Nanobody design against a Tepidibacter Spo0E family protein

The target is an aspartyl-phosphate phosphatase Spo0E family protein from Tepidibacter.

Target sequence: MILWGFKDRESRESYYENFYREVEETREELNNLITEKNENLSNEEVIKLSQYLDGLILKYQRIIKKFSF

Starting nanobody, numbered sequentially along the chain: EVQLVESGGGLVQPGGSLRLSCAASGYTLGIIGMGWYRQAPGKGREFVAAIWKSGVTNYADSVKGRFTISRDNSKNTVYLQMNSLRAEDTAVYYCAADSLLSLDEPYWGQGTQVTVSS

Here is the predicted structure of the unmutated complex.
């Protein structure tokens, strides 16, 4: 994993924190977009961002499982 | 699939500056972060800097304060501004991208040579 080039524990913990923040910022972006689109969950932009967030959460879950502390 | 193309390498004197660019194409919506690694002759590939889609950055200790990574999301391009260059910065610089689909290996560019010499 390119962004996991860190071999020491402190660097890996920083990577997890940054990844978690990426998930939370994406979640906030989705919530804002849903509001902007008047709760139209069938909007193409909302669907695409929701699918991206789902993928991001799944990847994050695999990462924390692989590098459990 | 993601394709990465680096540019901006060259020969520069110690203390000088260079700006590397890396343009991503293909399935770019799944990219969660991009960064730079470097490889000097006879050495392994070393992490330099990375930037997340949210804008969060990470740097190797050896380049902190001298290198700055930035991103233009509208162009799917990342930049590495390298200042106060030293002979030990001489290497092939590789762009790399982490995506939703990648697990153990990132996408890699072809590399661009940076040479710091008098």
């Amino acid at each position: 994993m390119i962004l996991w080039g860190f071999k020491d524990r402190e660097s890996r913990e920083s990577y997890y924190e940054n990844f978690y923040r990426e998930v939370e910022e994406t979640r906030e972006e989705l919530n804002n977009l849903i509001t902007e689109k008047n709760e139209n969950l069938s909007n193409e932009e909302v669907i695409k961002l929701s699918q991206y967030l789902d993928g991001l959460i799944l990847k994050y879950q695999r990462i924390i499982k692989k590098f459990s502390f | 699939e993601v394709q990465l193309v680096e540019s901006g390498g060259g020969l520069v004197q110690p203390g000088g500056s260079l700006r590397l660019s890396c343009a991503a194409s293909g399935y770019t919506l799944g990219i969660i972060g991009m960064g730079w690694y470097r490889q000097a002759p006879g050495k392994g590939r070393e992490f330099v800097a990375a930037i997340w889609k949210s804008g969060v950055t990470n740097y190797a200790d050896s380049v902190k304060g001298r290198f700055t990574i930035s991103r233009d999301n509208s162009k799917n391009t990342v930049y590495l501004q390298m200042n106060s260059l030293r002979a030990e910065d001489t290497a092939v610089y590789y762009c790399a991208a982490d995506s939703l689909l990648s697990l153990d290996e990132p996408y890699w560019g072809q590399g661009t040579q940076v040479t710091v010499s008098s």

All structures and effects described here are model predictions, and none has been checked by experiment.

Step 1 changes the binder's Ser54 to His and Ala97 to Tyr, and predicted binding stays about the same. In CDR2, His54 keeps the serine's backbone and side-chain hydrogen bonds to target Glu22 and adds packing against target Arg21, Glu22 and Glu25. Position 97, in CDR3, only grazes the target with either residue. The starting design remains the running best.

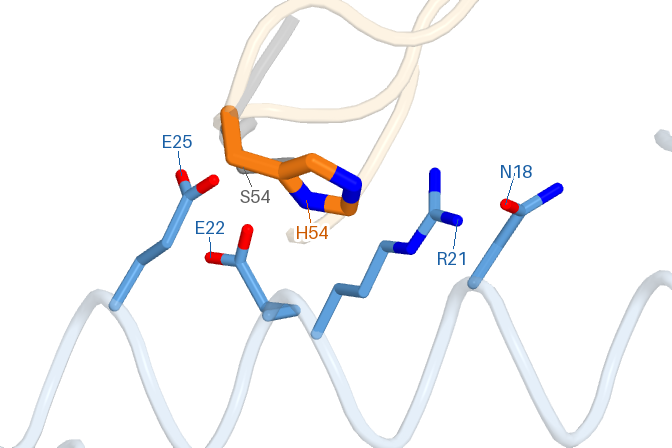
Ser54 to His near target Arg21, Glu22 and Glu25, with the old side chain gray, the new one orange and target residues blue. Throughout, dashed lines are the polar contacts of just the one model drawn; the description keeps to bonds found in a majority of the models.

Step 2, Glu105 to Asp in CDR3, leaves expected affinity essentially unchanged. The glutamate only brushes target Met1 and the shorter aspartate makes no lasting contact, so there appears to be little at stake here. The mutation is not kept.

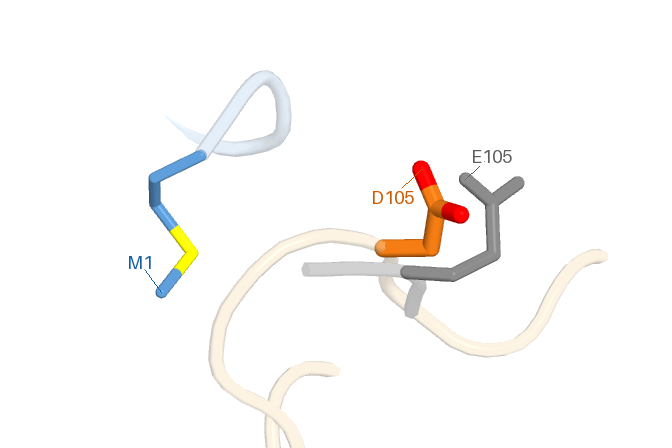
Glu105 to Asp, with target Met1.

Step 3, Lys53 to Leu in CDR2, is predicted to impair binding. The lysine lies against target Tyr52, whereas the leucine variant cannot be placed reliably on the target. A long, positively charged side chain may suit this spot on an acidic surface better than a branched hydrocarbon. Lys53 stays.

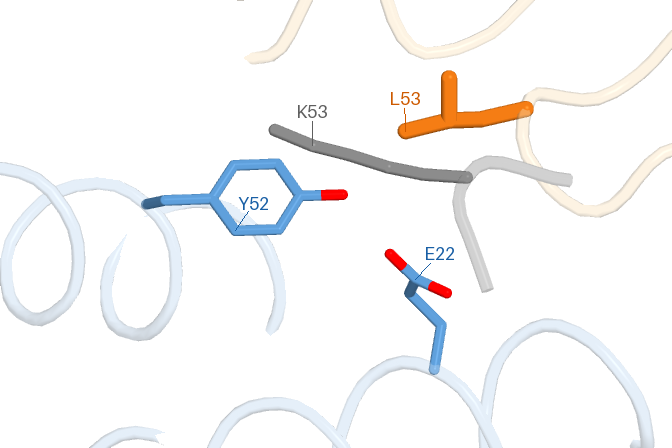
Lys53 to Leu, with target Glu22 and Tyr52.

Step 4, Val56 to Ile in CDR2, is expected to enhance affinity. Valine packs against target Asn18, and isoleucine, one carbon larger, keeps that contact while also reaching target Arg21. The added bulk probably covers more of the helix surface, since even arginine offers a nonpolar stretch to pack against. This becomes the running best.

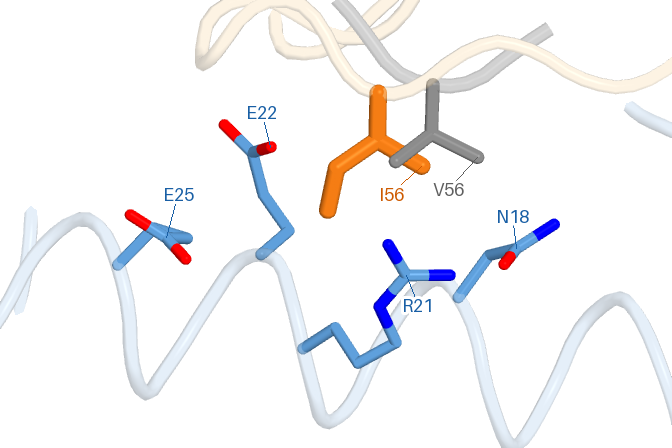
Val56 to Ile, with target Asn18, Arg21, Glu22 and Glu25.

Step 5, Asn58 to Asp in CDR2, is favored by the calculation. In the running best the asparagine makes only glancing contact with target Asn18, while the aspartate hydrogen bonds to both Ser14 and Asn18 of the target. A carboxylate is a strong acceptor, which likely suits these hydroxyl and amide donors one helical turn apart. Asp58 is carried forward with Ile56.

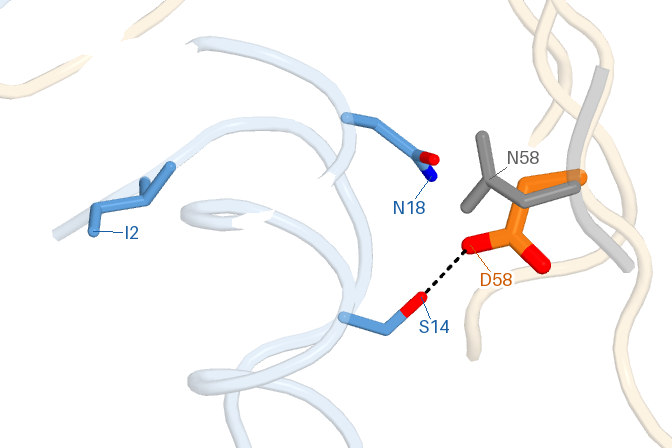
Asn58 to Asp, with target Ser14 and Asn18.

Step 6 pairs Gly30 to Asp with Ser99 to Asn, and the calculation shows no clear preference. In CDR1, Gly30 skims target Tyr52 and Asp30 finds no stable partner. In CDR3, residue 99 hydrogen bonds to target Lys59 through its own backbone, which asparagine does as well as serine. Neither mutation is kept.

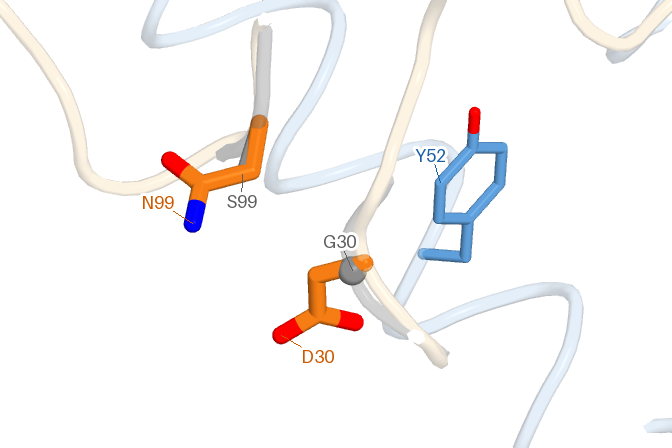
Ser99 to Asn and Gly30 to Asp, with target Tyr52.

Step 7 combines Asp58 to Leu with Asp104 to Tyr, and the variant is predicted to bind more weakly. Leu58 cannot form the hydrogen bonds to target Ser14 and Asn18. In CDR3, Tyr104 trades a salt bridge with target Lys66 for packing against that lysine and target Met1. Either lost polar interaction could be responsible, and both aspartates stay.

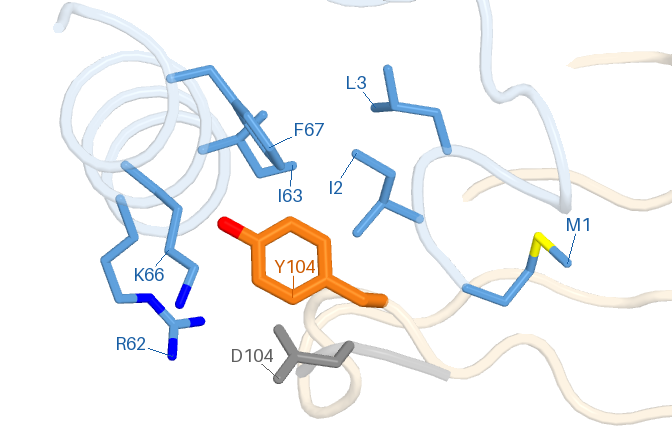
Asp104 to Tyr, with nearby target residues including Met1 and Lys66.

Step 8, Ser54 to Ala, has about the same predicted affinity as the running best. Alanine gives up the side-chain hydrogen bond to target Glu22 but keeps the backbone one, along with packing against target Glu25. The hydroxyl therefore seems dispensable, though removing it gains nothing and Ser54 is retained.

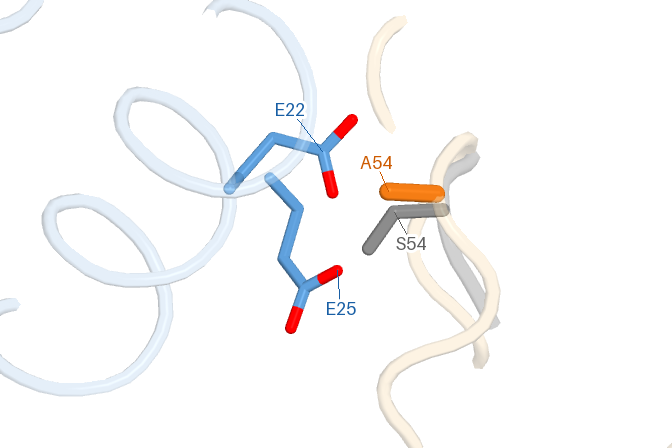
Ser54 to Ala, with target Glu22 and Glu25.

Step 9, Leu103 to Ile in CDR3, is neutral in the calculation. Leucine lightly touches target Lys59, and isoleucine adds only faint contacts with target Leu3, Arg62 and Lys66. Neither isomer packs firmly, which may be why moving the branch matters so little. The running best is unchanged.

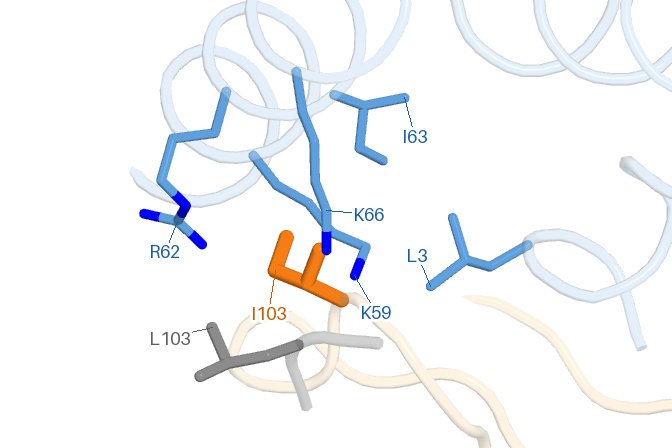
Leu103 to Ile, with target Leu3, Lys59, Arg62 and Lys66.

Step 10, Asp98 to Thr in CDR3, is expected to reduce affinity sharply. The aspartate forms a salt bridge with target Lys59, hydrogen bonds to target Tyr15 and packs against target Leu3 and Trp4. The threonine variant has no dependable bound structure, suggesting that a neutral hydroxyl cannot stand in for the carboxylate. It is discarded.

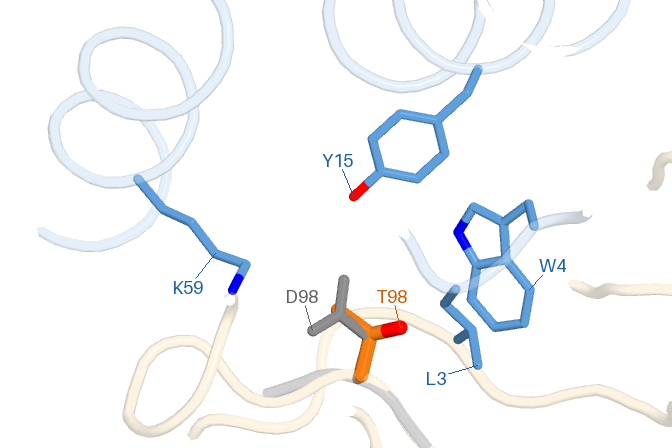
Asp98 to Thr, overlaid on the earlier design's pose, with target Leu3, Trp4, Tyr15 and Lys59.

Step 11, Ser54 to Asn, is strongly disfavored by the calculation. In place of the serine's well-defined contacts with target Glu22 and Glu25, the whole binding mode becomes uncertain. The contacts do not explain this, since alanine is tolerated without a hydroxyl and the larger histidine is tolerated alongside Tyr97. The mutation is dropped.

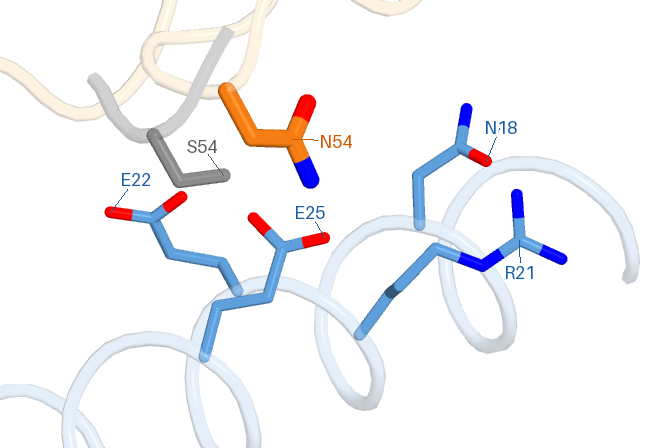
Ser54 to Asn, with target Asn18, Arg21, Glu22 and Glu25.

Step 12, Ser54 to Asp, is predicted to impair binding severely. Again no reliable complex emerges. A negative charge beside target Glu22 and Glu25 could be repelled, but neutral asparagine fares as poorly, so charge cannot be the full explanation. The similar shape of these two side chains may be what fits badly. Ser54 stays.

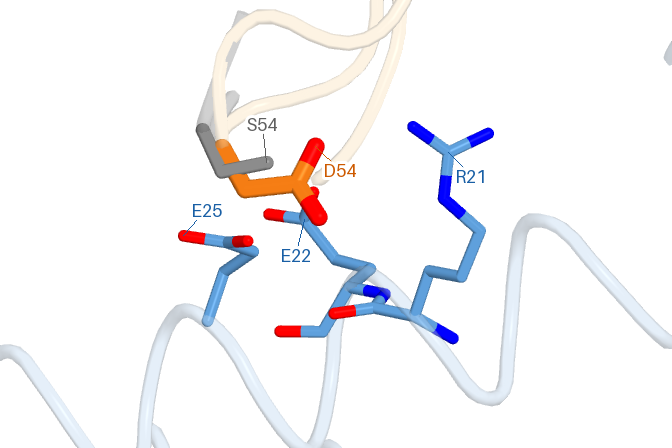
Ser54 to Asp, overlaid on the earlier design's pose, with target Arg21, Glu22 and Glu25.

With step 13, Asp98 to Tyr, the nanobody is predicted to bind far more weakly. Its position on the target becomes unclear. Tyrosine can hydrogen bond but, like threonine, has no charge to pair with target Lys59, so the missing carboxylate is a plausible common cause. Asp98 is retained.

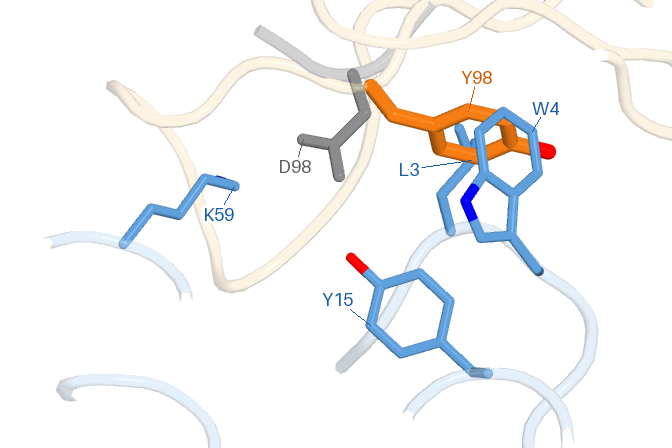
Asp98 to Tyr, overlaid on the earlier design's pose, with target Leu3, Trp4, Tyr15 and Lys59.

Step 14 makes Lys53 to Arg and Asp104 to Glu, which together are predicted to improve binding. Arg53 still packs against target Tyr52 and adds a salt bridge to target Glu29. Glu104 preserves the salt bridge to target Lys66 and gains a backbone-to-backbone hydrogen bond with target Met1, while the binder's framework Tyr37 loses its contacts with target Gly5. Both mutations keep the charge and lengthen the side chain, which may help them meet their partners, but their contributions cannot be separated. Both enter the running best.

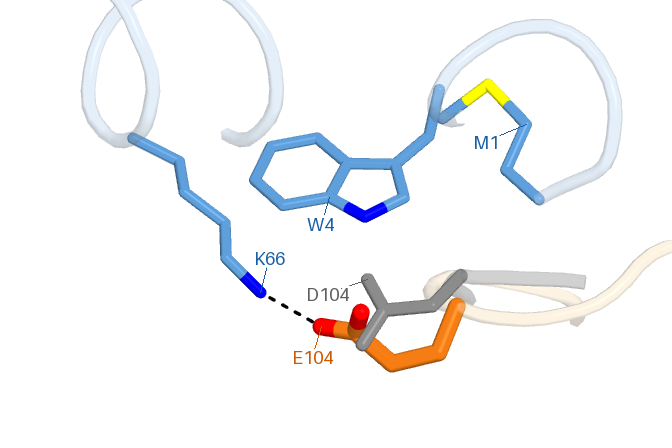
Asp104 to Glu, with target Met1, Trp4 and Lys66.

Step 15, Asp98 to Met with Pro106 to Trp, is heavily disfavored by the calculation. Methionine cannot reproduce the aspartate's bonds to target Tyr15 and Lys59, and the variant yields no trustworthy complex. Pro106, in CDR3, has only marginal contact with target Met1 and Ile2. Losing Asp98 could account for the result, though the tryptophan's own effect is unknown. Neither is kept.

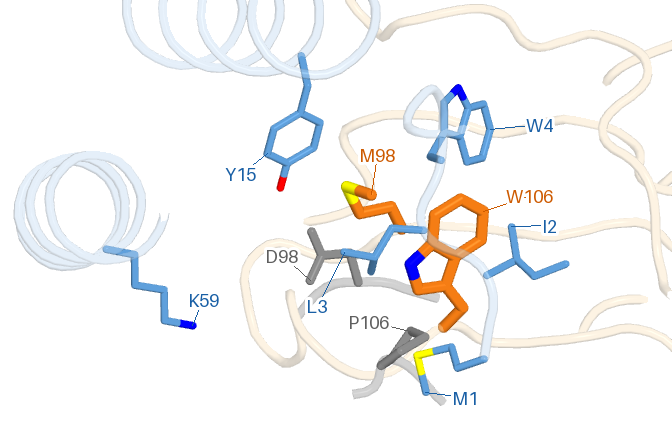
Asp98 to Met and Pro106 to Trp, with target Met1 to Trp4, Tyr15 and Lys59.

Step 16, Asp98 to Leu, is expected to reduce affinity greatly. Leucine resembles aspartate in shape but offers nothing polar to target Tyr15 or Lys59, and the model settles on no convincing arrangement. This supports the inference that the site needs the carboxylate's chemistry as well as its size. Asp98 stays.

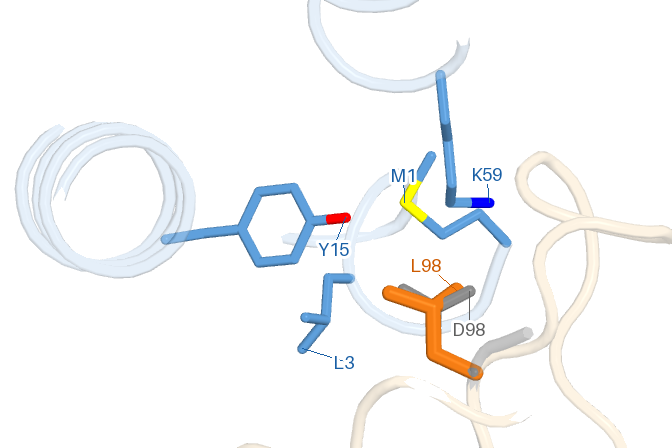
Asp98 to Leu, overlaid on the earlier design's pose, with target Met1, Leu3, Tyr15 and Lys59.

Step 17 changes Leu29 to Ser and Ser102 to Leu, with no appreciable effect on predicted binding. Residue 29, in CDR1, hardly reaches target Tyr52 in either form. Residue 102, in CDR3, keeps its backbone hydrogen bond to target Lys59, although the one between binder Glu104 and target Met1 disappears. The pair is not carried forward.

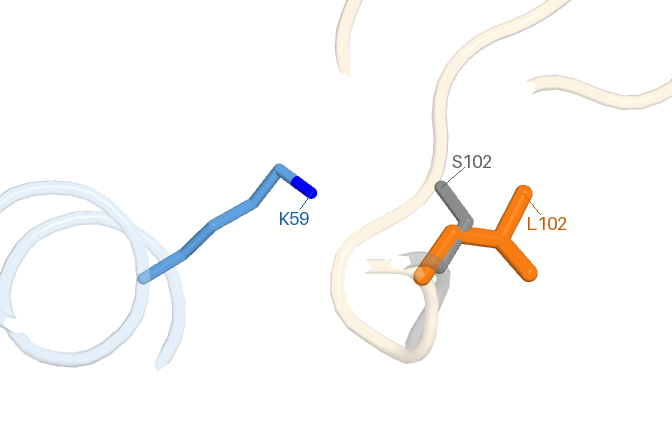
Ser102 to Leu, with target Lys59.

The best design overall is the one from step 14, carrying Lys53 to Arg, Val56 to Ile, Asn58 to Asp and Asp104 to Glu. It is predicted to bind much more tightly than the starting nanobody, with moderate confidence in the modelled interface.

Final sequence: EVQLVESGGGLVQPGGSLRLSCAASGYTLGIIGMGWYRQAPGKGREFVAAIWRSGITDYADSVKGRFTISRDNSKNTVYLQMNSLRAEDTAVYYCAADSLLSLEEPYWGQGTQVTVSS

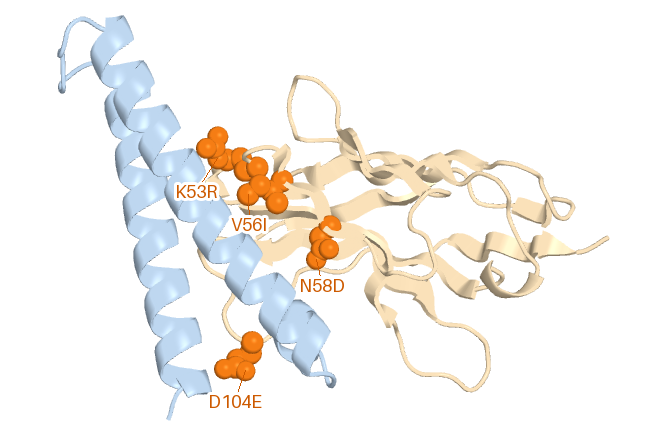
The final complex, with the target pale blue, the binder pale orange and side chains that differ from the start shown as orange spheres.

Against this target, the predictions most clearly favor aspartate at binder position 98, joining target Tyr15 and Lys59. They also favor aspartate at 58 for target Ser14 and Asn18, and isoleucine at 56 against target Asn18 and Arg21. Arginine at 53 and glutamate at 104, facing target Glu29 and Lys66, are favored as a pair.

Nonpolar packing in the model comes from binder Ile32, Trp52 and Leu100 against a target surface that includes Tyr15, Phe19, Tyr52 and Leu56, and from framework Tyr37 and Phe47 against target Phe6, although none of these binder positions is varied here. Binder residues 99 and 102 engage target Lys59 through their backbones and accept the side chains tried, as do the loosely engaged positions 29, 30, 97, 103 and 105. Serine or alanine serves at 54. The predictions argue against neutral replacements for Asp98, asparagine or aspartate at 54, leucine at 53, and exchanging the acids at 58 and 104 together for hydrophobic residues.